A binder for an exposed patch of beta strands has to handle greasy and charged side chains lying side by side. On this SRPBCC family protein from Kocuria, the patch sets a tryptophan and some leucines among arginines and glutamates, and covering the former risks cutting the latter off from water.

The target sequence: MDMTVTRTGPARPADVWAHYEQLDLWSTWAPHLTRVRSDVRTLRPGAEGTVTAVGLIPVPFWVLTVQPSLWRWSWRVRLGPVALLLEHDVAPAAGGGCRAGITVHGPAPVLLAYRPLMSWALRRLVRVTTPG

The starting nanobody: QVQLQESGGGLVQAGGSLRLSCAASGRNFTILAMAWFRQTPGKEREFVAAISWSDGSTLYADSVKGRLTISRGNAKNTVSLQMNVLKPDDTAVYYCAAEVDRSRALFEYWGQGTQVTVSS

In silico complex, binder last:
């Protein structure tokens, strides 16, 4: 099964992309993620690490693709006994601001349970400002 | 311990096809996912395709979409990569990777690679 969640908001698309590229910024817009540990600080293909989710749950990950010119990237995560494939995209929105999307491939019950957290994180992401 | 063995590489003319296969062997393991990566000399290894064992969902790099197809093989614990409309840019060593139920990291197990060469 796959499921797509999208949100639009006032952030500049490049600022949204910067918040994906800089791993140490993930906890600033994704409130269910409290820590990111990785072999890299900047998103790149082959990067691996662990995000710590609500309740200190470790979620190992592997970054599969990164296309900065298209504002798209993908990764694989293990959520407990479940493995998920995720794709992210960013685009300008008609009328200004941005649109950010996540497509998740995995078991339907897990996707449905995760949907509210994805929606919450995306709502915050599309309102970010320029880092630093 | 899990061991991966690739096969099916070789020389092919541009526009041709190849089918790669990878078999996982060992004791007391369950495949969670398998993937193909490729590497050309002087470049970093790049992702090609992945398949999840639980629901058969797949993901492809944009450079190979529509031309390469990952699927579970006919034999237990195998994955295939059907490669069509091959281009010289597809020339690389192709590696199989696996995540199993007791992997400490994602894609912990890797094969030795099989060479694919696409001539003009």
């Amino acid at each position: 099964m796959d499921m797509t969640v999208t949100r639009t908001g006032p952030a500049r698309p490049a600022d949204v992309w910067a918040h994906y590229e800089q791993l140490d910024l993930w906890s600033t817009w994704a409130p269910h993620l409290t820590r990111v540990r990785s072999d890299v600080r900047t998103l790149r293909p082959g990067a691996e690490g662990t995000v710590t989710a609500v309740g200190l749950i470790p979620v190992p990950f592997w970054v599969l693709t990164v296309q900065p010119s298209l504002w798209r990237w993908s990764w694989r995560v293990r959520l407990g006994p479940v493995a998920l494939l995720l794709e992210h995209d960013v685009a300008p929105a008609a009328g200004g601001g941005c649109r950010a999307g996540i497509t998740v491939h995995g078991p339907a019950p897990v996707l449905l349970a995760y949907r509210p957290l994805m929606s919450w994180a995306l709502r915050r992401l599309v309102r970010v400002t320029t880092p630093g | 311990q899990v061991q991966l063995q690739e096969s099916g590489g070789g020389l092919v003319q541009a526009g041709g096809s190849l089918r790669l296969s990878c078999a996982a062997s060992g004791r007391n393991f369950t495949i969670l996912a398998m993937a193909w990566f490729r590497q050309t000399p002087g470049k970093e290894r790049e992702f090609v395709a992945a398949i999840s064992w639980s629901d058969g969902s797949t993901l492809y790099a944009d450079s190979v979409k529509g031309r390469l197809t990952i699927s579970r093989g006919n034999a237990k614990n195998t994955v295939s990569l059907q490669m069509n409309v091959l281009k010289p840019d597809d020339t690389a060593v192709y590696y199989c990777a696996a995540e199993v139920d007791r992997s400490r990291a994602l894609f912990e197990y890797w094969g030795q690679g099989t060479q694919v060469t696409v001539s003009s």

All structures and binding outcomes here were computed, not measured. In the starting model, the nanobody's F37, L106, F107 and W110 gathered around target W62, while its E99 paired with target R76 and R78. Each trial made one swap in the parent, meaning the best nanobody up to that point.

Predicted affinity for E to D at position 99 was compromised. This CDR3 residue kept its salt bridges to target R76 and R78 and now rested against R76, but binder F37 lost touch with target W62. The shorter acid may have reached its partners at the expense of packing elsewhere.

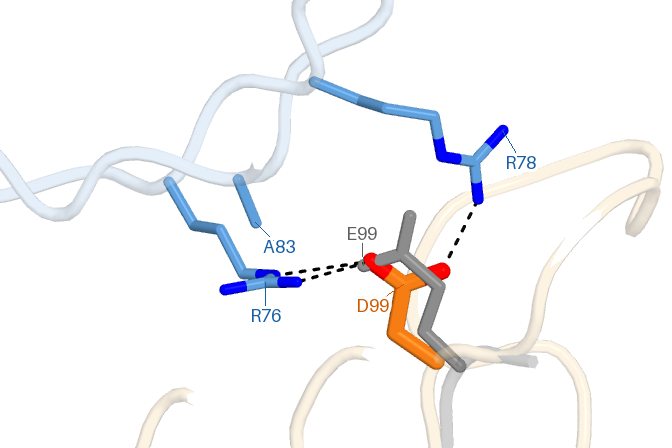
E to D at position 99, with the old side chain gray, the new one orange and target R76, R78 and A83 blue. In every panel, a dashed line is a polar contact in that particular model; the text counts only contacts that most of the models share.

By the model's reckoning, L to P at position 59 made a far weaker binder than the parent. The framework leucine had lain against target S74, L85 and E87; the variant could not be placed reliably. Proline lacks a backbone NH and may have distorted the strand as well as removing that packing.

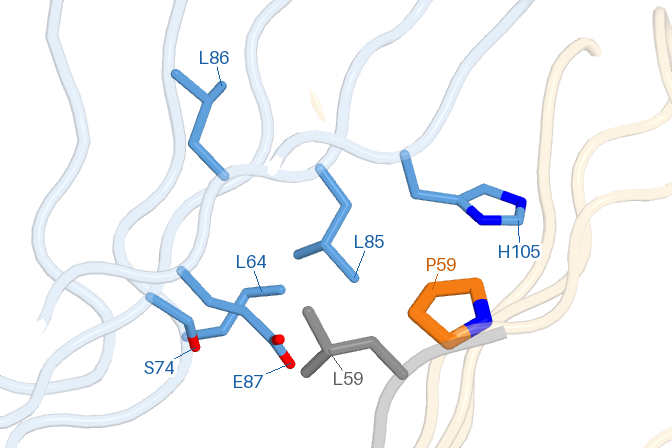
L to P at position 59, near target S74, L85 and E87.

The computed verdict on E to Q at position 99 was sharply reduced binding. No dependable complex emerged. Glutamine has nearly the shape of glutamate but cannot form its salt bridges to target R76 and R78, which suggests that the charge mattered.

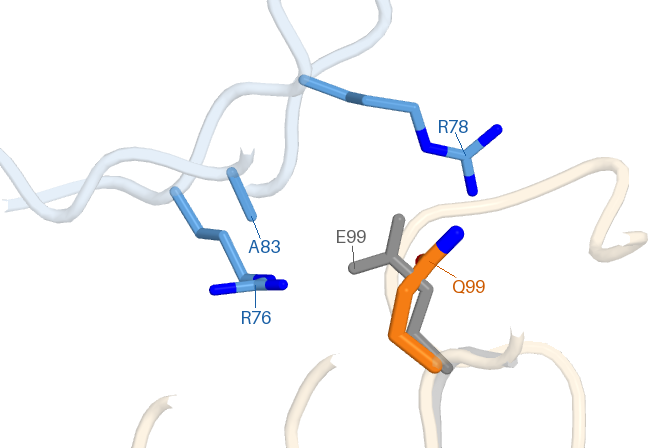
E to Q at position 99, laid onto the parent's pose beside target R76 and R78.

Set against the parent, S to G at position 103 gave superior predicted binding and was carried forward. Either residue hydrogen-bonded to target R78 through its backbone, so the contacts did not explain the gain. Glycine may have let CDR3 adopt its shape with less strain.

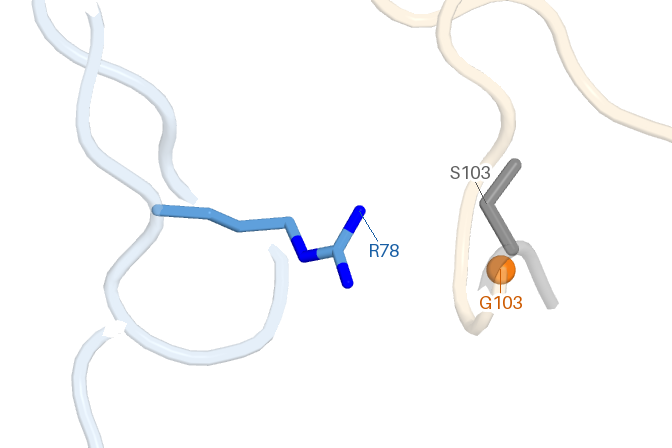
S to G at position 103, with target R78.

Modelled affinity for L to I at position 106 improved, and this swap was kept too. Isoleucine covered the same target residues, P60 through W62 and R76 through R78, perhaps fitting them better with its branch nearer the backbone. Elsewhere, binder L32 met target A83 and the backbone of binder A105 bonded to target R78. Binder L59 traded target E87 for L64, while target R72 lost a salt bridge to binder D62 and a like-charge encounter with binder K65.

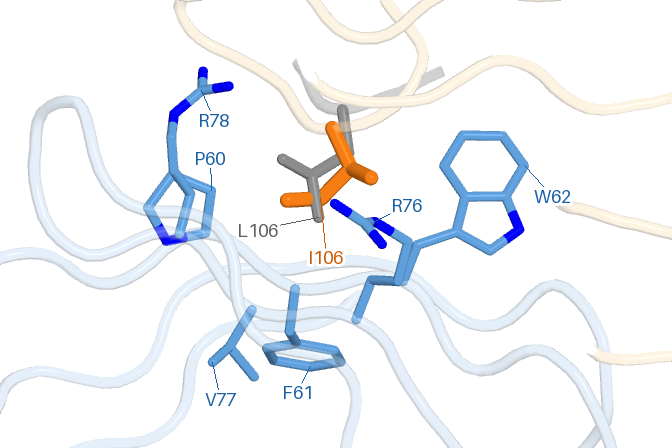
L to I at position 106, among target P60, W62, R76 and R78.

The model rated L to Y at position 32 a much weaker binder than the parent. This CDR1 leucine had touched target A83, and with tyrosine there was no convincing arrangement of the pair. The ring may have been too bulky for the spot.

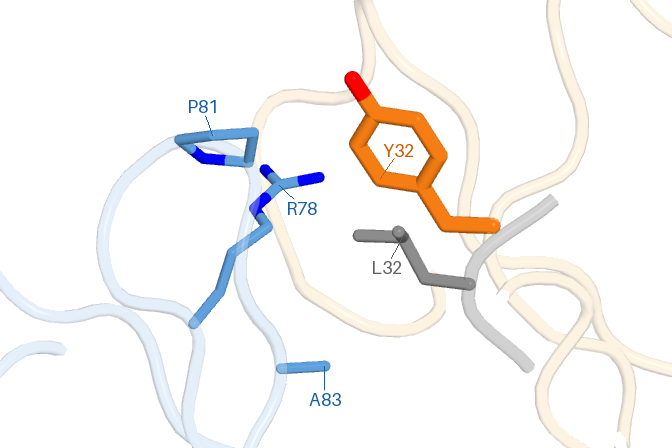
L to Y at position 32, near target R78, P81 and A83.

The verdict on A to S at position 105 was essentially unchanged predicted binding, so the parent stayed. The hydrogen bond to target R78 survived, as one might expect of a bond made by the backbone.

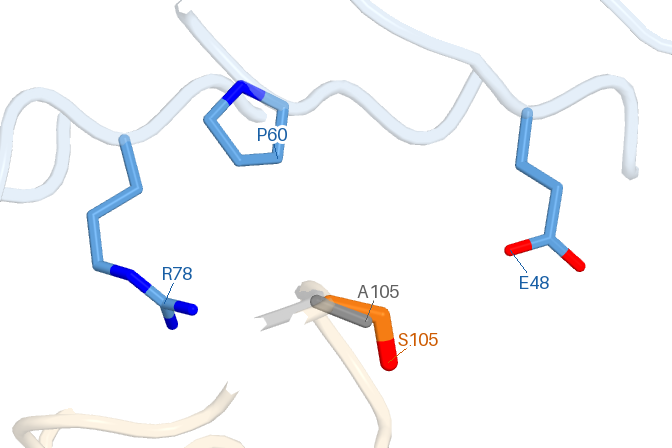
A to S at position 105, with target E48, P60 and R78.

Compared with the parent, I to R at position 106 had far inferior predicted binding. The model found no trustworthy fit. Isoleucine had nestled between target W62, R76 and R78, so arginine probably spoiled a hydrophobic contact while bringing like charges together.

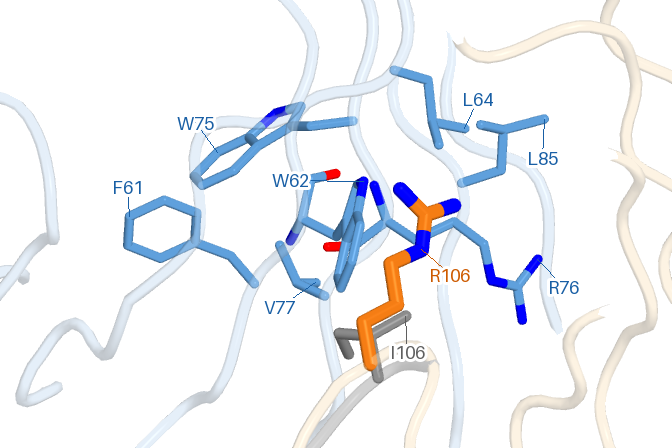
I to R at position 106, laid onto the parent's pose near target W62, L64 and R76.

Computed affinity for F to H at position 107 was badly compromised. Phenylalanine had pressed against target W62 and L64, whereas histidine only grazed target E48. The nanobody shifted, bringing its A35 onto target W62 and its F37 onto target P45 and G46, but losing contacts that included the hydrogen bond from its S52 to target R76. The smaller, more polar ring was probably a poor match for the greasy patch.

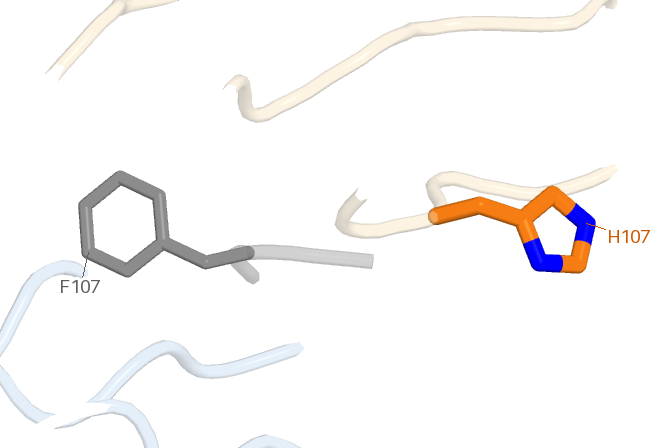
F to H at position 107, with the old binder laid onto the new pose.

By the model's estimate, V to L at position 100 made about as good a binder as the parent, and it was not kept. Its backbone still bonded to target R78, which gained a backbone partner in binder D101 and let go of binder G103 and A105. The exchange apparently evened out.

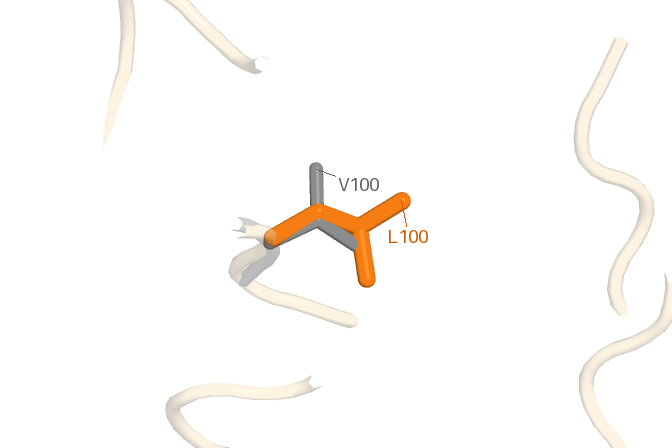
V to L at position 100 of the nanobody.

The modelled verdict on S to G at position 57 was little change in binding, leaving the parent in place. Serine in this CDR2 position had leaned on target H105, while glycine merely brushed target L85. New contacts, such as binder D55 with target G106, may have offset losses such as binder L59 with target L85.

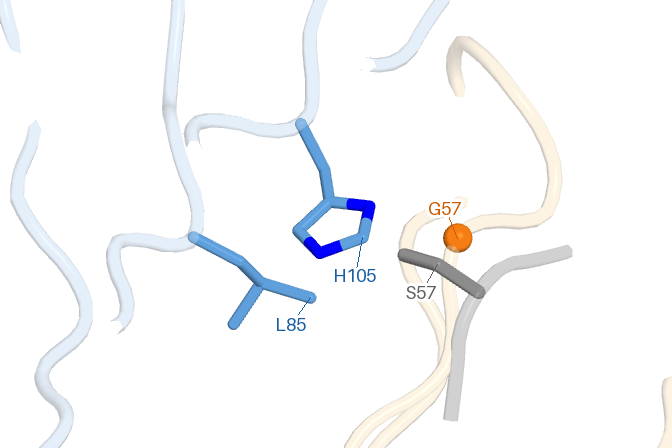
S to G at position 57, beside target L85 and H105.

Set beside the parent, R to S at position 104 was practically indistinguishable in predicted binding and was not adopted. Arginine had only skimmed target P60 and R78, and serine skimmed P60, so there was probably little to lose. Target R78 also switched a backbone hydrogen bond from binder A105 to binder D101.

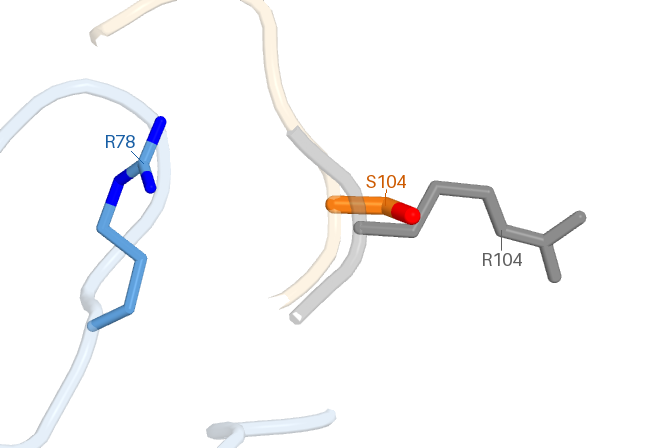
R to S at position 104, with target R78.

Predicted affinity for E to W at position 108 improved, making this variant the new parent. Glutamate had made no lasting contact, but tryptophan lay against target E48, P60 and W62. The nanobody shifted, its A35 reaching target W62 and its F37 reaching target P45 and G46, while contacts with target Q67, S74 and A83 fell away. Those same A35 and F37 gains had accompanied histidine at 107, so the new ring's own packing was the likelier source of the benefit.

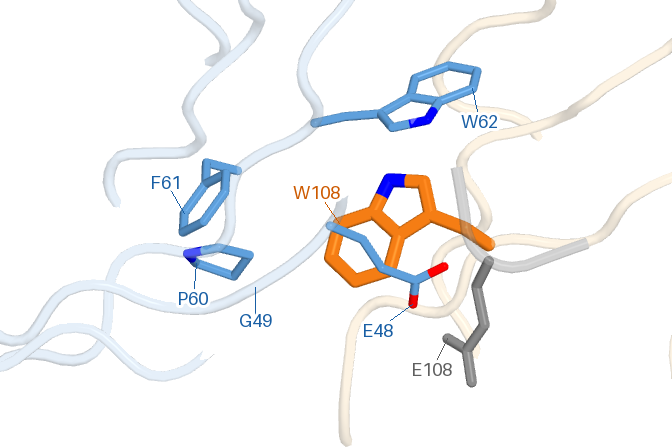
E to W at position 108 near target E48, P60 and W62, with the old binder laid onto the new pose.

Tried on this parent, E to Q at position 99 again made a far weaker binder by the model's reckoning. The glutamate had been touching target W62 and forming a salt bridge with target R76, and glutamine left the placement uncertain. The added tryptophan apparently could not stand in for the charge.

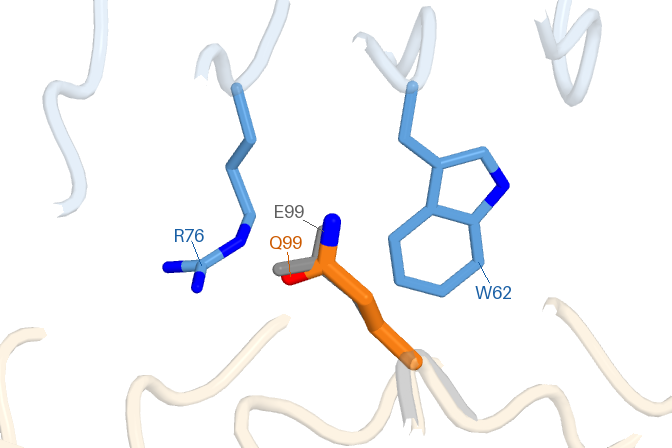
E to Q at position 99, laid onto the parent's pose beside target W62 and R76.

The verdict on L to D at position 32 was roughly unchanged predicted binding, and leucine stayed. Packing against target R78 gave way to a salt bridge, and binder D101 also paired with that arginine. Such ion pairs may only have repaid the lost packing and the cost of shedding water.

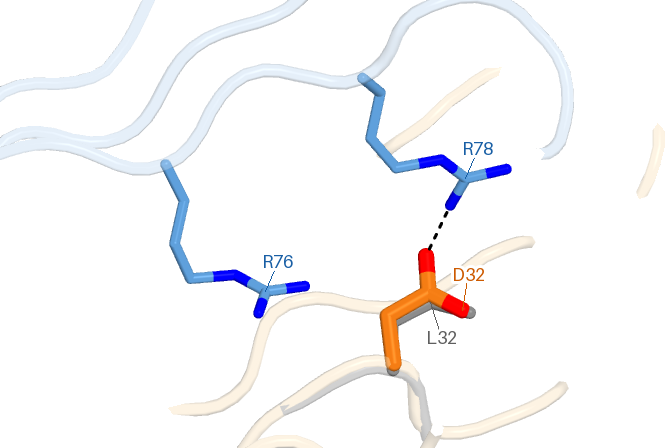
L to D at position 32, with target R76 and R78.

Weighed against the parent, S to N at position 57 showed much the same computed binding and was set aside. Asparagine rested on target H105 as serine had, with no other contact changing.

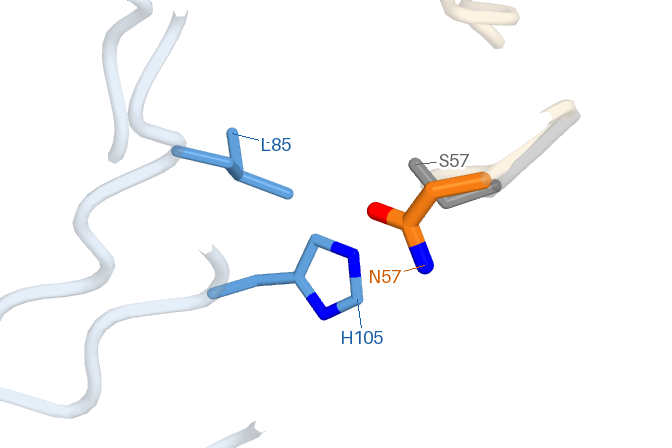
S to N at position 57, beside target L85 and H105.

Modelled affinity for A to I at position 97 was severely compromised. Either residue touched target W62, so the contacts alone gave no reason. The larger, branched side chain may have crowded the base of CDR3.

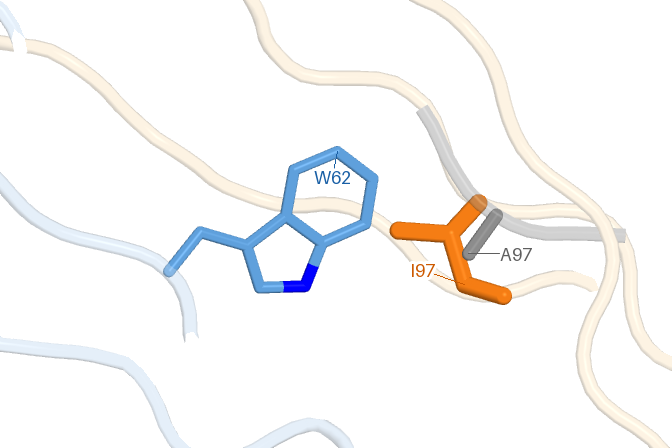
A to I at position 97, next to target W62.

The model judged S to Y at position 52 a far weaker binder than the parent. Serine's hydrogen bond to target R76 was replaced by packing. Binder E99 also settled against that arginine, but binder A33 left it, and binder D55 lost its hydrogen bond to target H105. The large ring probably disturbed a close polar fit.

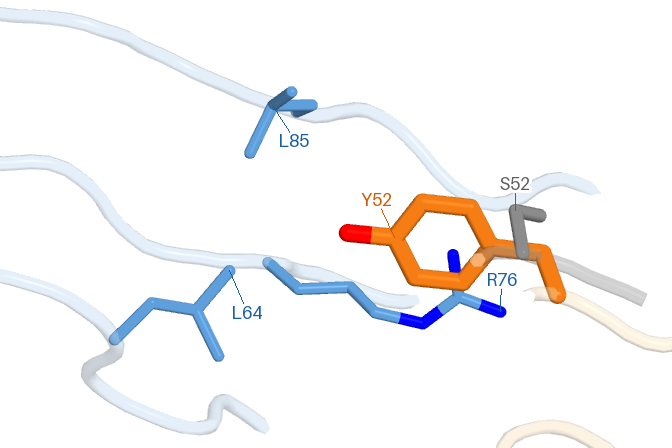
S to Y at position 52, near target L64, R76 and L85.

The best design overall combined S to G at position 103, L to I at position 106 and E to W at position 108, all in CDR3. It was predicted to bind far better than the starting nanobody, with a confidently modelled interface.

Its sequence: QVQLQESGGGLVQAGGSLRLSCAASGRNFTILAMAWFRQTPGKEREFVAAISWSDGSTLYADSVKGRLTISRGNAKNTVSLQMNVLKPDDTAVYYCAAEVDRGRAIFWYWGQGTQVTVSS

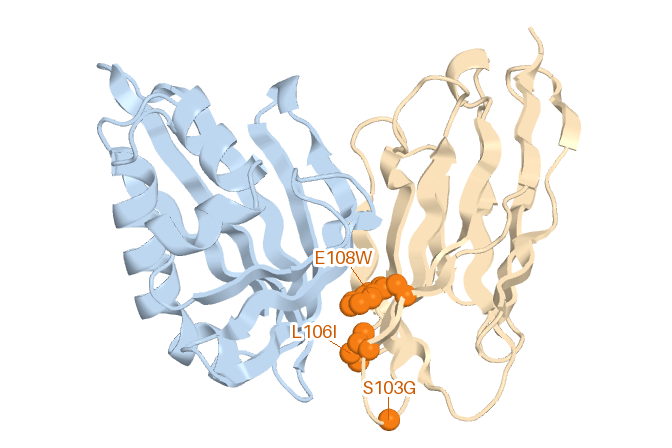
The final complex, with the target pale blue, the nanobody pale orange and the changed side chains as orange spheres.

For this target, the predictions favor a binder that wraps the region around target P60, W62 and L64 in hydrophobic side chains and answers target R76 with a negative charge. In the final model, binder F37, F47, L59, I106 and W108 supplied much of the packing. At binder position 99, glutamate was preferred to the shorter aspartate and strongly preferred to neutral glutamine. Small residues were favored at binder positions 52 (serine), 97 (alanine) and 103 (glycine).

The predictions argue against tyrosine at binder positions 32 and 52, isoleucine at 97, proline at 59 and arginine at 106. Histidine at 107 also fared badly, though it was tested only before W108 arrived. Binder positions 57, 100, 104 and 105 tolerated the swaps tried, and extra salt bridges to target R78 brought no clear gain. What the models favor most is close, uncrowded packing around target W62, with a glutamate kept within reach of target R76.